Client: What does the starting design look like, and how does it sit? The target is primosomal replication protein N from a Burkholderiales bacterium.

Target sequence: MLGATGFLPADPDRGNSSRMLGNVNRVQMNATLIERTALRFTPAGIPVIEAQLQHLSDTVEAGTSRRLDFPFAVIAIGGTARQLASERLGCELALSGFLAPRSRRSTRLLVHVLEFSRVDAPAEASAIRNDEKARTE

Starting binder: QEFDADEEFRRFYERHRRGFVGTEDDAEFFDGAFENMKRRFERGPAPKNEATFRRLVRRFRRILARYERVREERREREQQQ

Computed backbone of the complex, before any changes:
């Protein structure tokens, strides 16, 4: 097929750390976890979860303050799905992922979550101190 | 008179949680969202005053309203099966 010049294992594209023009599809958002499904598994045994999130923010657009307040659907697979399955409802997440249609024919977009963490998780000591003060009699 | 955030959060929680919670999922959601609101107040960059508190309560209420809508839609789907 091809291998006539396999002496040199050089990969010139491996050194290009810049994002490729026209190929970027990344989303970064903060959102509240409203609801999630139970984990399910593909025939290959890969965990999958879907969730509904809510985004609320204020931004300035053309000199005018604008409030963004909208729900959106996400899907996660593999280790991220297991991680999302264990999150507490109502928590706020910082996520990154990409957009894709729900199915080949759908006009609905879904955010595929690649990674996330808690947004407003204070330092563990701070959160613990607040809870312990509230419980003390 | 200075704003007493601890008292206002406690009063808000006591006043609003009972009427919201019917199931354990409701309780988990309310407590998670309430804790996030407190963290935003305590850890956020805004001044820790009444105006900030009221703004965060409005944000919290929008989040609760979304949860209630999703919960109602889920119940309607389950009733139709």
């Amino acid at each position: 097929m091809l291998g006539a010049t396999g002496f040199l294992p050089a990969d010139p594209d491996r050194g290009n750390s810049s994002r490729m023009l026209g190929n970027v599809n990344r989303v970064q958002m903060n959102a509240t976890l409203i609801e999630r499904t139970a984990l399910r598994f593909t025939p290959a045994g890969i965990p999958v979860i879907e969730a509904q999130l809510q985004h609320l923010s204020d931004t300035v657009e053309a000199g005018t303050s604008r409030r963004l307040d909208f729900p959106f659907a996400v899907i996660a697979i593999g280790g991220t799905a297991r991680q999302l399955a264990s999150e507490r409802l109502g928590c706020e997440l910082a996520l990154s992922g990409f957009l894709a249609p729900r199915s080949r024919r759908s006009t609905r977009l879904l955010v595929h979550v690649l990674e996330f963490s808690r947004v407003d998780a204070p330092a563990e000591a701070s959160a613990i101190r607040n809870d312990e003060k509230a419980r003390t009699e | 008179q200075e704003f007493d955030a601890d008292e206002e959060f406690r009063r808000f929680y006591e006043r609003h949680r009972r009427g919201f919670v019917g199931t354990e999922d409701d309780a988990e959601f309310f407590d998670g969202a309430f804790e996030n609101m407190k963290r935003r107040f305590e850890r956020g960059p805004a001044p820790k005053n009444e105006a900030t508190f009221r703004r965060l309560v409005r944000r919290f209420r929008r989040i609760l309203a979304r949860y209630e809508r999703v919960r109602e839609e889920r119940r309607e789907r389950e009733q139709q099966q």

Consultant: The structures and binding effects here are all computational predictions, with no experimental measurements behind them. The binder is an 81-residue minibinder that lays its second and third helices against the target's strands and neighboring loops.

From the second helix, Phe29 rests on target Ile34, Leu89 and Gly90, while Glu28 hydrogen-bonds to the backbone of target Leu89. From the third, Ile63, Arg66, Tyr67 and Val70 cover a patch that includes target Ile34, Gln54 and Leu56. Several salt bridges surround these contacts. Each trial is compared with the template, meaning the best design so far.

Client: What happens with N36I and R66V?

Consultant: Together they are predicted to weaken binding sharply. In the second helix, Asn36 hydrogen-bonds to target Glu92; in the third, Arg66 lies against target Ile34, Gln54 and Pro71 and hydrogen-bonds to Gln54. Neither hydrocarbon replacement can make those bonds. The variant has no reliable pose, however, and the blame cannot be divided.

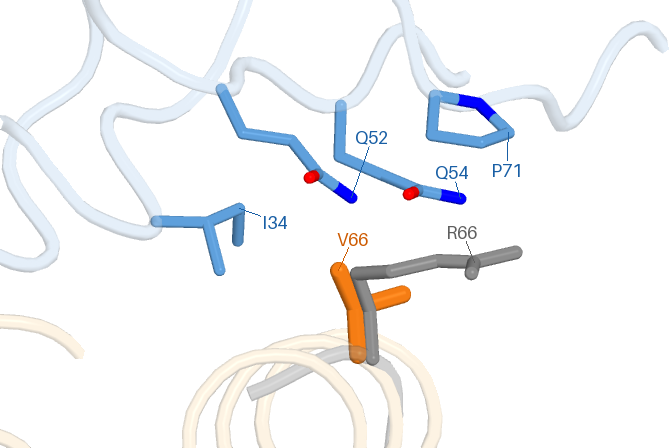
R66V overlaid on the template's pose near target Ile34, Gln54 and Pro71, with the old side chain gray, the new one orange and target residues blue. The close-ups each come from a single predicted structure, whose polar contacts are dashed; the text follows the consensus of the predictions, so the two can differ.

Client: And N36Q with R39W?

Consultant: This pair ranks far lower. Gln36 touches target Glu92 without the hydrogen bond that asparagine makes. One turn along, Trp39 spreads over target Val119, Asp120 and Ala121, where Arg39 meets Asp120 and sits near the like-charged Arg118. Binder Glu28 also loses its hold on target Leu89, so the added surface may come at the cost of fit elsewhere.

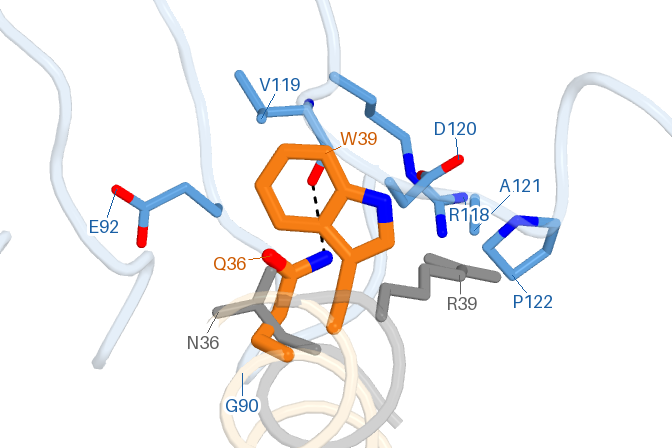
N36Q and R39W with target Glu92, Arg118, Val119, Asp120 and Ala121.

Client: How do F29S and A33H fare?

Consultant: They are expected to reduce affinity greatly, and no dependable pose emerges. Serine is too small to replace the Phe29 ring on target Ile34, Leu89 and Gly90. Histidine adds bulk where binder Ala33 just grazes target Gly90. Either change could be responsible.

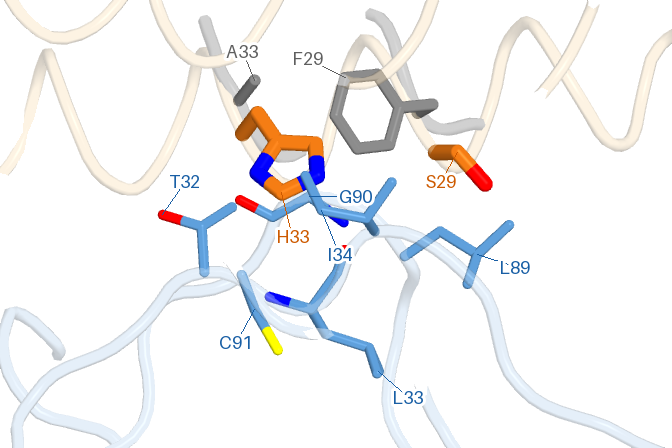
F29S and A33H overlaid on the template's pose beside target Ile34, Leu89 and Gly90.

Client: What about E28R with F29L?

Consultant: Predicted binding is much weaker, again without a trustworthy pose. Arginine cannot accept the backbone hydrogen bond that Glu28 makes with target Leu89, and it brings positive charge toward target Arg88. Leucine keeps position 29 hydrophobic but lacks the flat ring. Their effects cannot be separated.

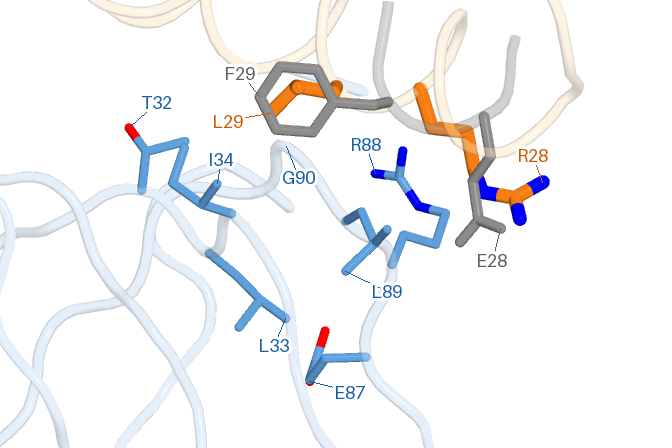
E28R and F29L near target Ile34, Arg88, Leu89 and Gly90.

Client: What does A33Q do?

Consultant: It ranks far lower, and its placement on the target is uncertain. Binder Ala33 only brushes target Gly90, but a light contact need not mean spare room. Since both glutamine and histidine appear in much poorer variants, I infer that the helix passes too close here for a large side chain.

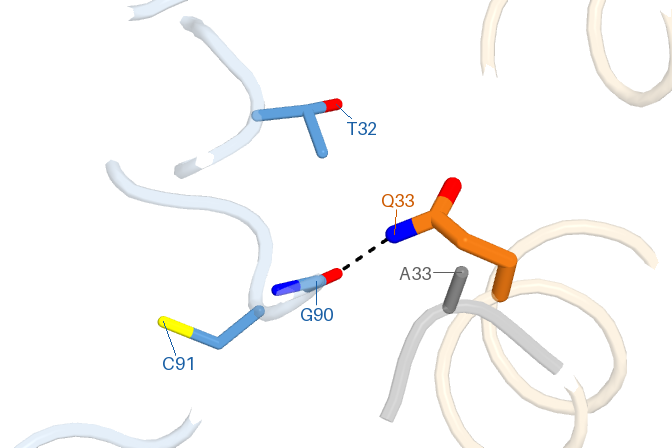
A33Q beside target Thr32, Gly90 and Cys91.

Client: And the charge reversal E35R?

Consultant: A large drop in affinity is expected. Binder Glu35, in the second helix, forms a salt bridge with target Arg88. Arginine puts a positive charge beside that same residue, and exchanging attraction for repulsion is the likely cause.

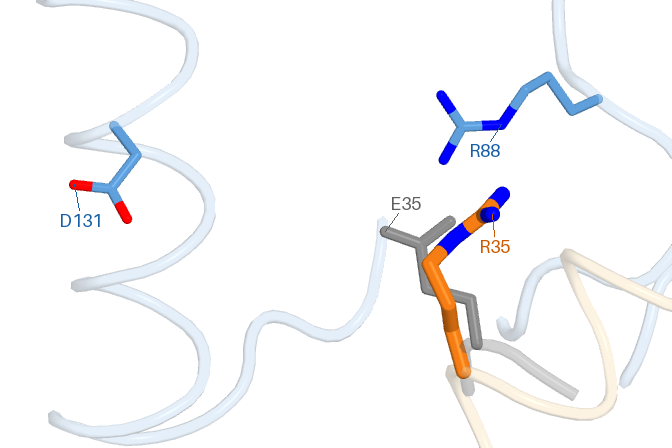
E35R with target Arg88 and Asp131.

Client: How does R74Q compare?

Consultant: It is predicted to weaken binding considerably. Arg74, far along the third helix, makes a salt bridge with target Glu35. Glutamine still touches and hydrogen-bonds to that residue, but without a charge. Binder Glu28 also loses its contacts with target Leu89, suggesting that the salt bridge helps to seat the whole binder.

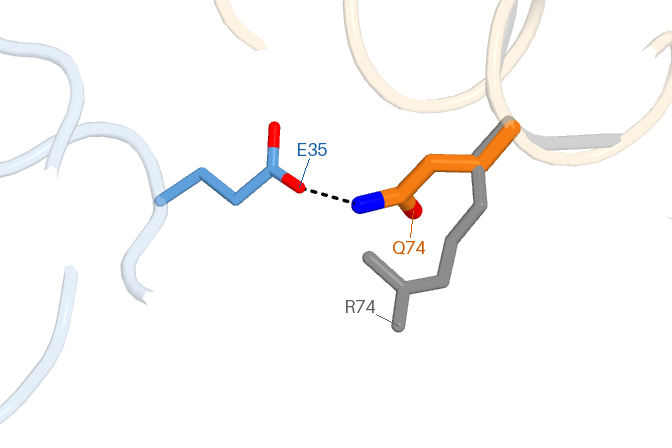
R74Q next to target Glu35.

Client: What comes of R59Y?

Consultant: The variant ranks well below the template. Tyrosine keeps this third-helix position against target Leu56 but gives up the salt bridge from Arg59 to target Glu92. The hydrogen bonds from binder Asn36 to Glu92 and from binder Glu28 to target Leu89 also go. A new one between binder Arg66 and target Gln52 apparently cannot compensate.

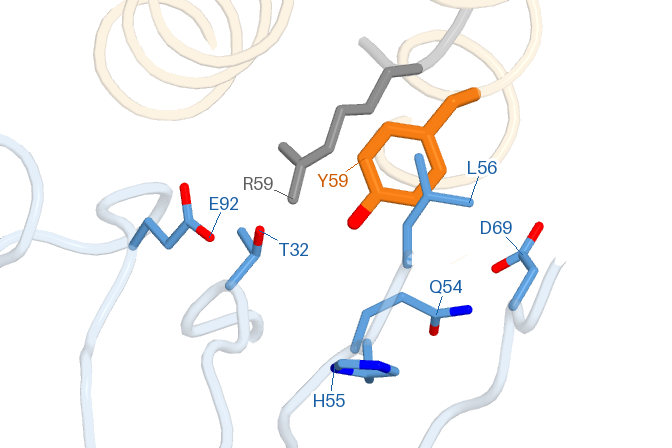
R59Y with target Leu56 and Glu92.

Client: What is the effect of G32F?

Consultant: It is expected to reduce affinity. Binder Gly32, in the second helix, makes only faint contact with target Arg88, Leu89 and Gly90. Phenylalanine packs against target Arg88, Gly90 and Cys91, and binder Asn36 gains a hydrogen bond to the Gly90 backbone. But binder Glu28 loses its contacts with Arg88 and Leu89, as though the ring crowds it out.

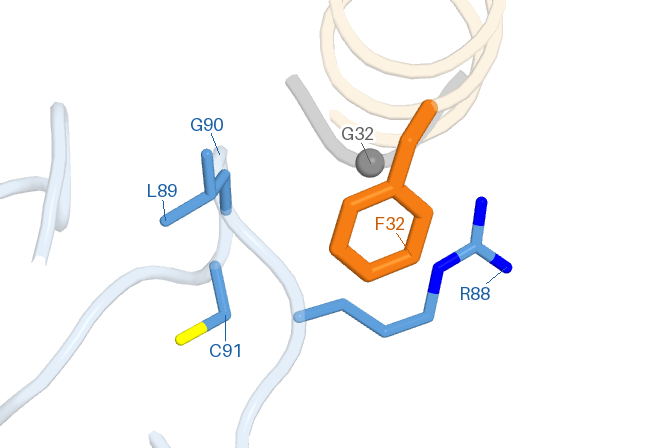
G32F beside target Arg88, Leu89, Gly90 and Cys91.

Client: And G32T?

Consultant: This substitution is predicted to strengthen binding, and it joins the template. Threonine settles against target Gly90 and Cys91. Binder Asn36 trades its hydrogen bond to target Glu92 for one to the Gly90 backbone, and binder Arg39 gains one to the backbone of target Asp120, while binder Arg66 loses its bond to target Gln54.

Binder Glu28 stops packing on target Leu89 but keeps the backbone hydrogen bond that phenylalanine disrupts. The gap seems to suit a small side chain.

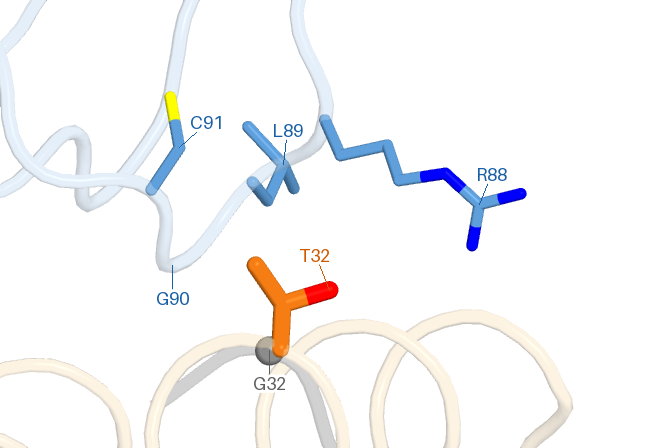
G32T beside target Arg88, Leu89, Gly90 and Cys91.

Client: What about R43Q with I63L?

Consultant: The pair ranks higher, and both substitutions are carried forward. In the template, Ile63 rests on target Leu56 alone; leucine, which branches farther from the backbone, also reaches target Thr32 and Gln54. In the second helix, Arg43 skims target Pro122 and Ala123, whereas glutamine makes no lasting contact.

Binder Asp25 now touches target Leu89, and binder Thr32 hydrogen-bonds to its backbone. Binder Arg66 regains its bond to target Gln54, though Arg39 loses its bond to the target backbone. Leucine's broader packing is a plausible explanation, but neither substitution is tested alone.

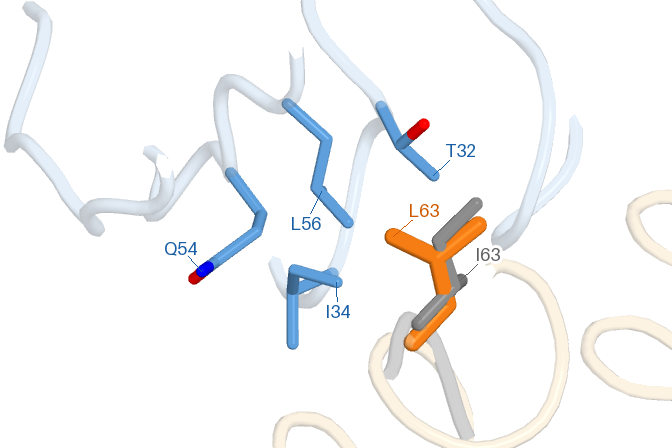
I63L with target Thr32, Gln54 and Leu56.

Client: How do F29Q and R39K do?

Consultant: They are expected to reduce affinity steeply, with no convincing pose. Lysine keeps the charge of Arg39, which in this template hardly meets target Asp120. Glutamine puts a polar amide where Phe29 covers target Ile34, Leu89 and Gly90. I suspect the lost ring, although every change to Phe29 comes with a second substitution.

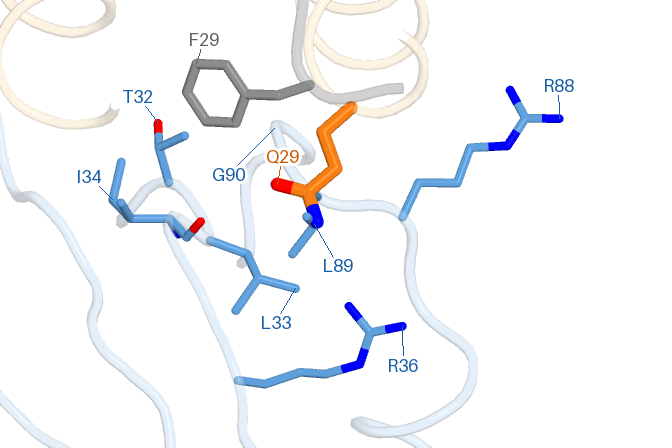
F29Q overlaid on the template's pose near target Ile34, Leu89 and Gly90.

Client: What does R66A do?

Consultant: It is expected to enhance affinity, giving a new template. Alanine keeps a contact with target Gln54 but gives up arginine's hydrogen bond to it and the packing on target Ile34 and Pro71. The contacts do not explain the gain. Perhaps a compact, helix-favoring residue fits more easily than a long, flexible one. The earlier valine is no clean comparison, since it comes with N36I in a different template.

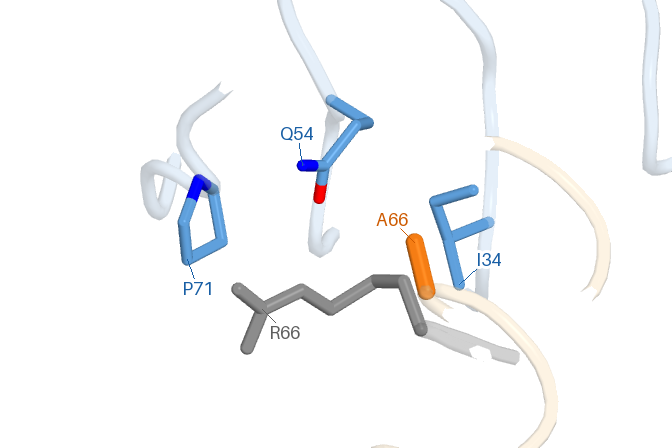
R66A with target Ile34, Gln54 and Pro71.

Client: And Y13R with K48P?

Consultant: The ranking is essentially unchanged, so the template stays. Binder position 13 is in the first helix and position 48 is in a loop. Neither has a steady contact with the target before or after, which probably explains why such different chemistry matters so little.

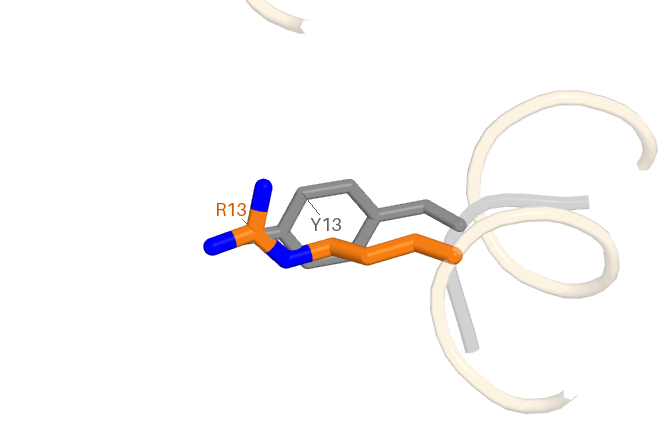
Y13R, with no target residue close enough to be drawn.

Client: What happens with R39M and R62K?

Consultant: Predicted binding stays about the same, and neither is kept. Met39 still lies against target Asp120 but lacks the salt bridge that Arg39 makes in this template. In the third helix, Lys62 stays on target Leu56 and near the like-charged Arg67, without arginine's salt bridge to target Asp69. These two bridges appear dispensable, unless the changes offset each other.

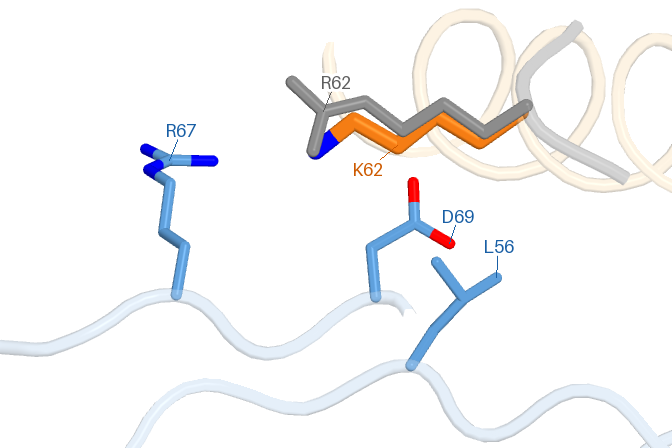
R62K with target Leu56, Arg67 and Asp69.

Client: How about G22E?

Consultant: It ranks level with the template and is not adopted. Position 22 lies in a binder loop, and neither glycine nor glutamate makes sustained contact with the target, so the added charge has no evident partner.

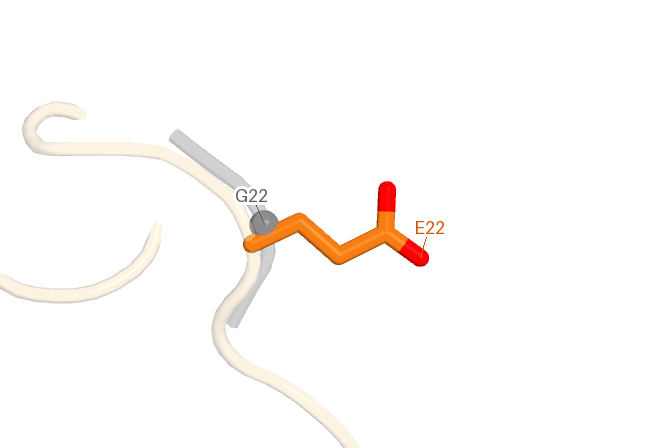
G22E, with no target residue near enough to be drawn.

Client: What do Q43E and Y67W give?

Consultant: They are predicted to weaken binding markedly. Gln43 has no regular partner, whereas glutamate places a negative charge near target Asp120. In the third helix, Tyr67 rests on target Ile34, but the larger tryptophan meets target Leu89 instead. Repulsion, lost coverage of Ile34, or both could account for the result.

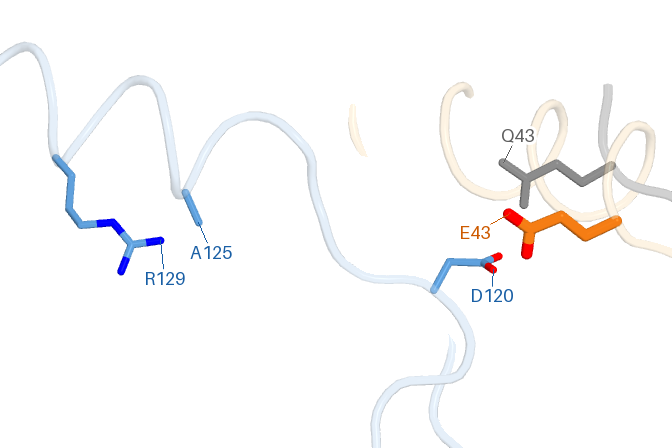
Q43E with target Asp120, Ala125 and Arg129.

Client: And R62Q?

Consultant: Little change in affinity is expected, and the template stands. Glutamine stays against target Leu56 and replaces the salt bridge to target Asp69 with a hydrogen bond. It removes a positive charge beside target Arg67, but the binder shifts and brings its own Arg58 near that residue. As with lysine, the Asp69 salt bridge seems optional.

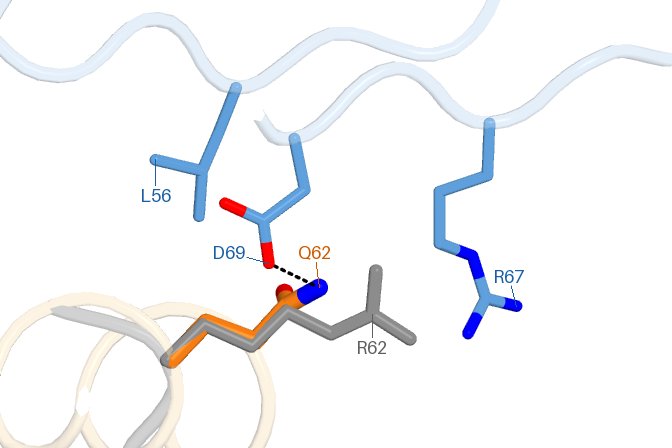
R62Q with target Leu56, Arg67 and Asp69.

Client: What about E28L?

Consultant: It ranks lower and is left out. Leucine still touches target Arg88 but loses both the packing on target Leu89 and the hydrogen bond to its backbone. That bond also disappears in several other poorer variants, which suggests that it helps hold the second helix in place.

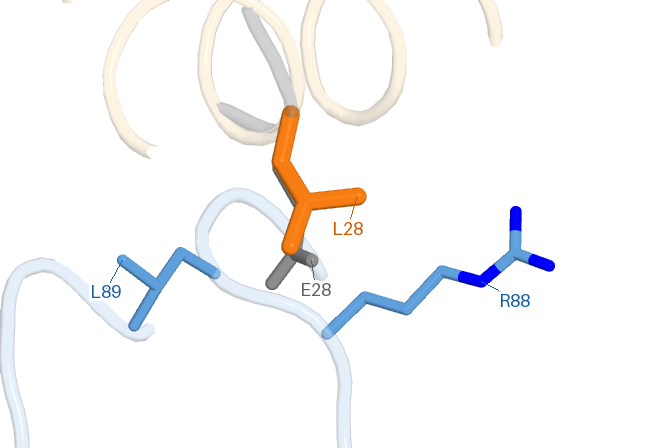
E28L beside target Arg88 and Leu89.

Client: Which design is best overall?

Consultant: The one carrying G32T, R43Q, I63L and R66A. It ranks far higher than the start and has a confidently predicted interface.

Final binder: QEFDADEEFRRFYERHRRGFVGTEDDAEFFDTAFENMKRRFEQGPAPKNEATFRRLVRRFRRLLAAYERVREERREREQQQ

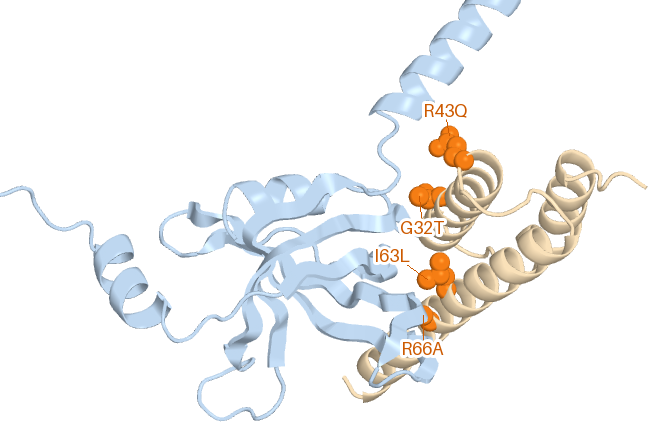
The whole final complex, with the target pale blue, the binder pale orange and the side chains that differ from the start as orange spheres.

Client: So what does this target want from a binder?

Consultant: The predictions favor a close fit along the target loop around Leu89. That means a hydrogen-bond acceptor such as Glu28, a small threonine at binder position 32 and an alanine at 33. They also favor hydrophobic cover for target Ile34 from Phe29 and Tyr67, and for target Leu56 from Leu63, though the evidence for those three comes from paired substitutions. At binder position 66, alanine is preferred to arginine.

Around that center, the predictions favor keeping binder Arg59 opposite target Glu92, binder Arg74 opposite target Glu35, and an acid at binder position 35, near target Arg88. Binder position 62 is more forgiving, as are the tested positions away from the interface.

The things to avoid are bulk at binder positions 32 and 33, a positive charge at 35, probably a negative one at 43, and any added contact that pulls Glu28 off the target's backbone.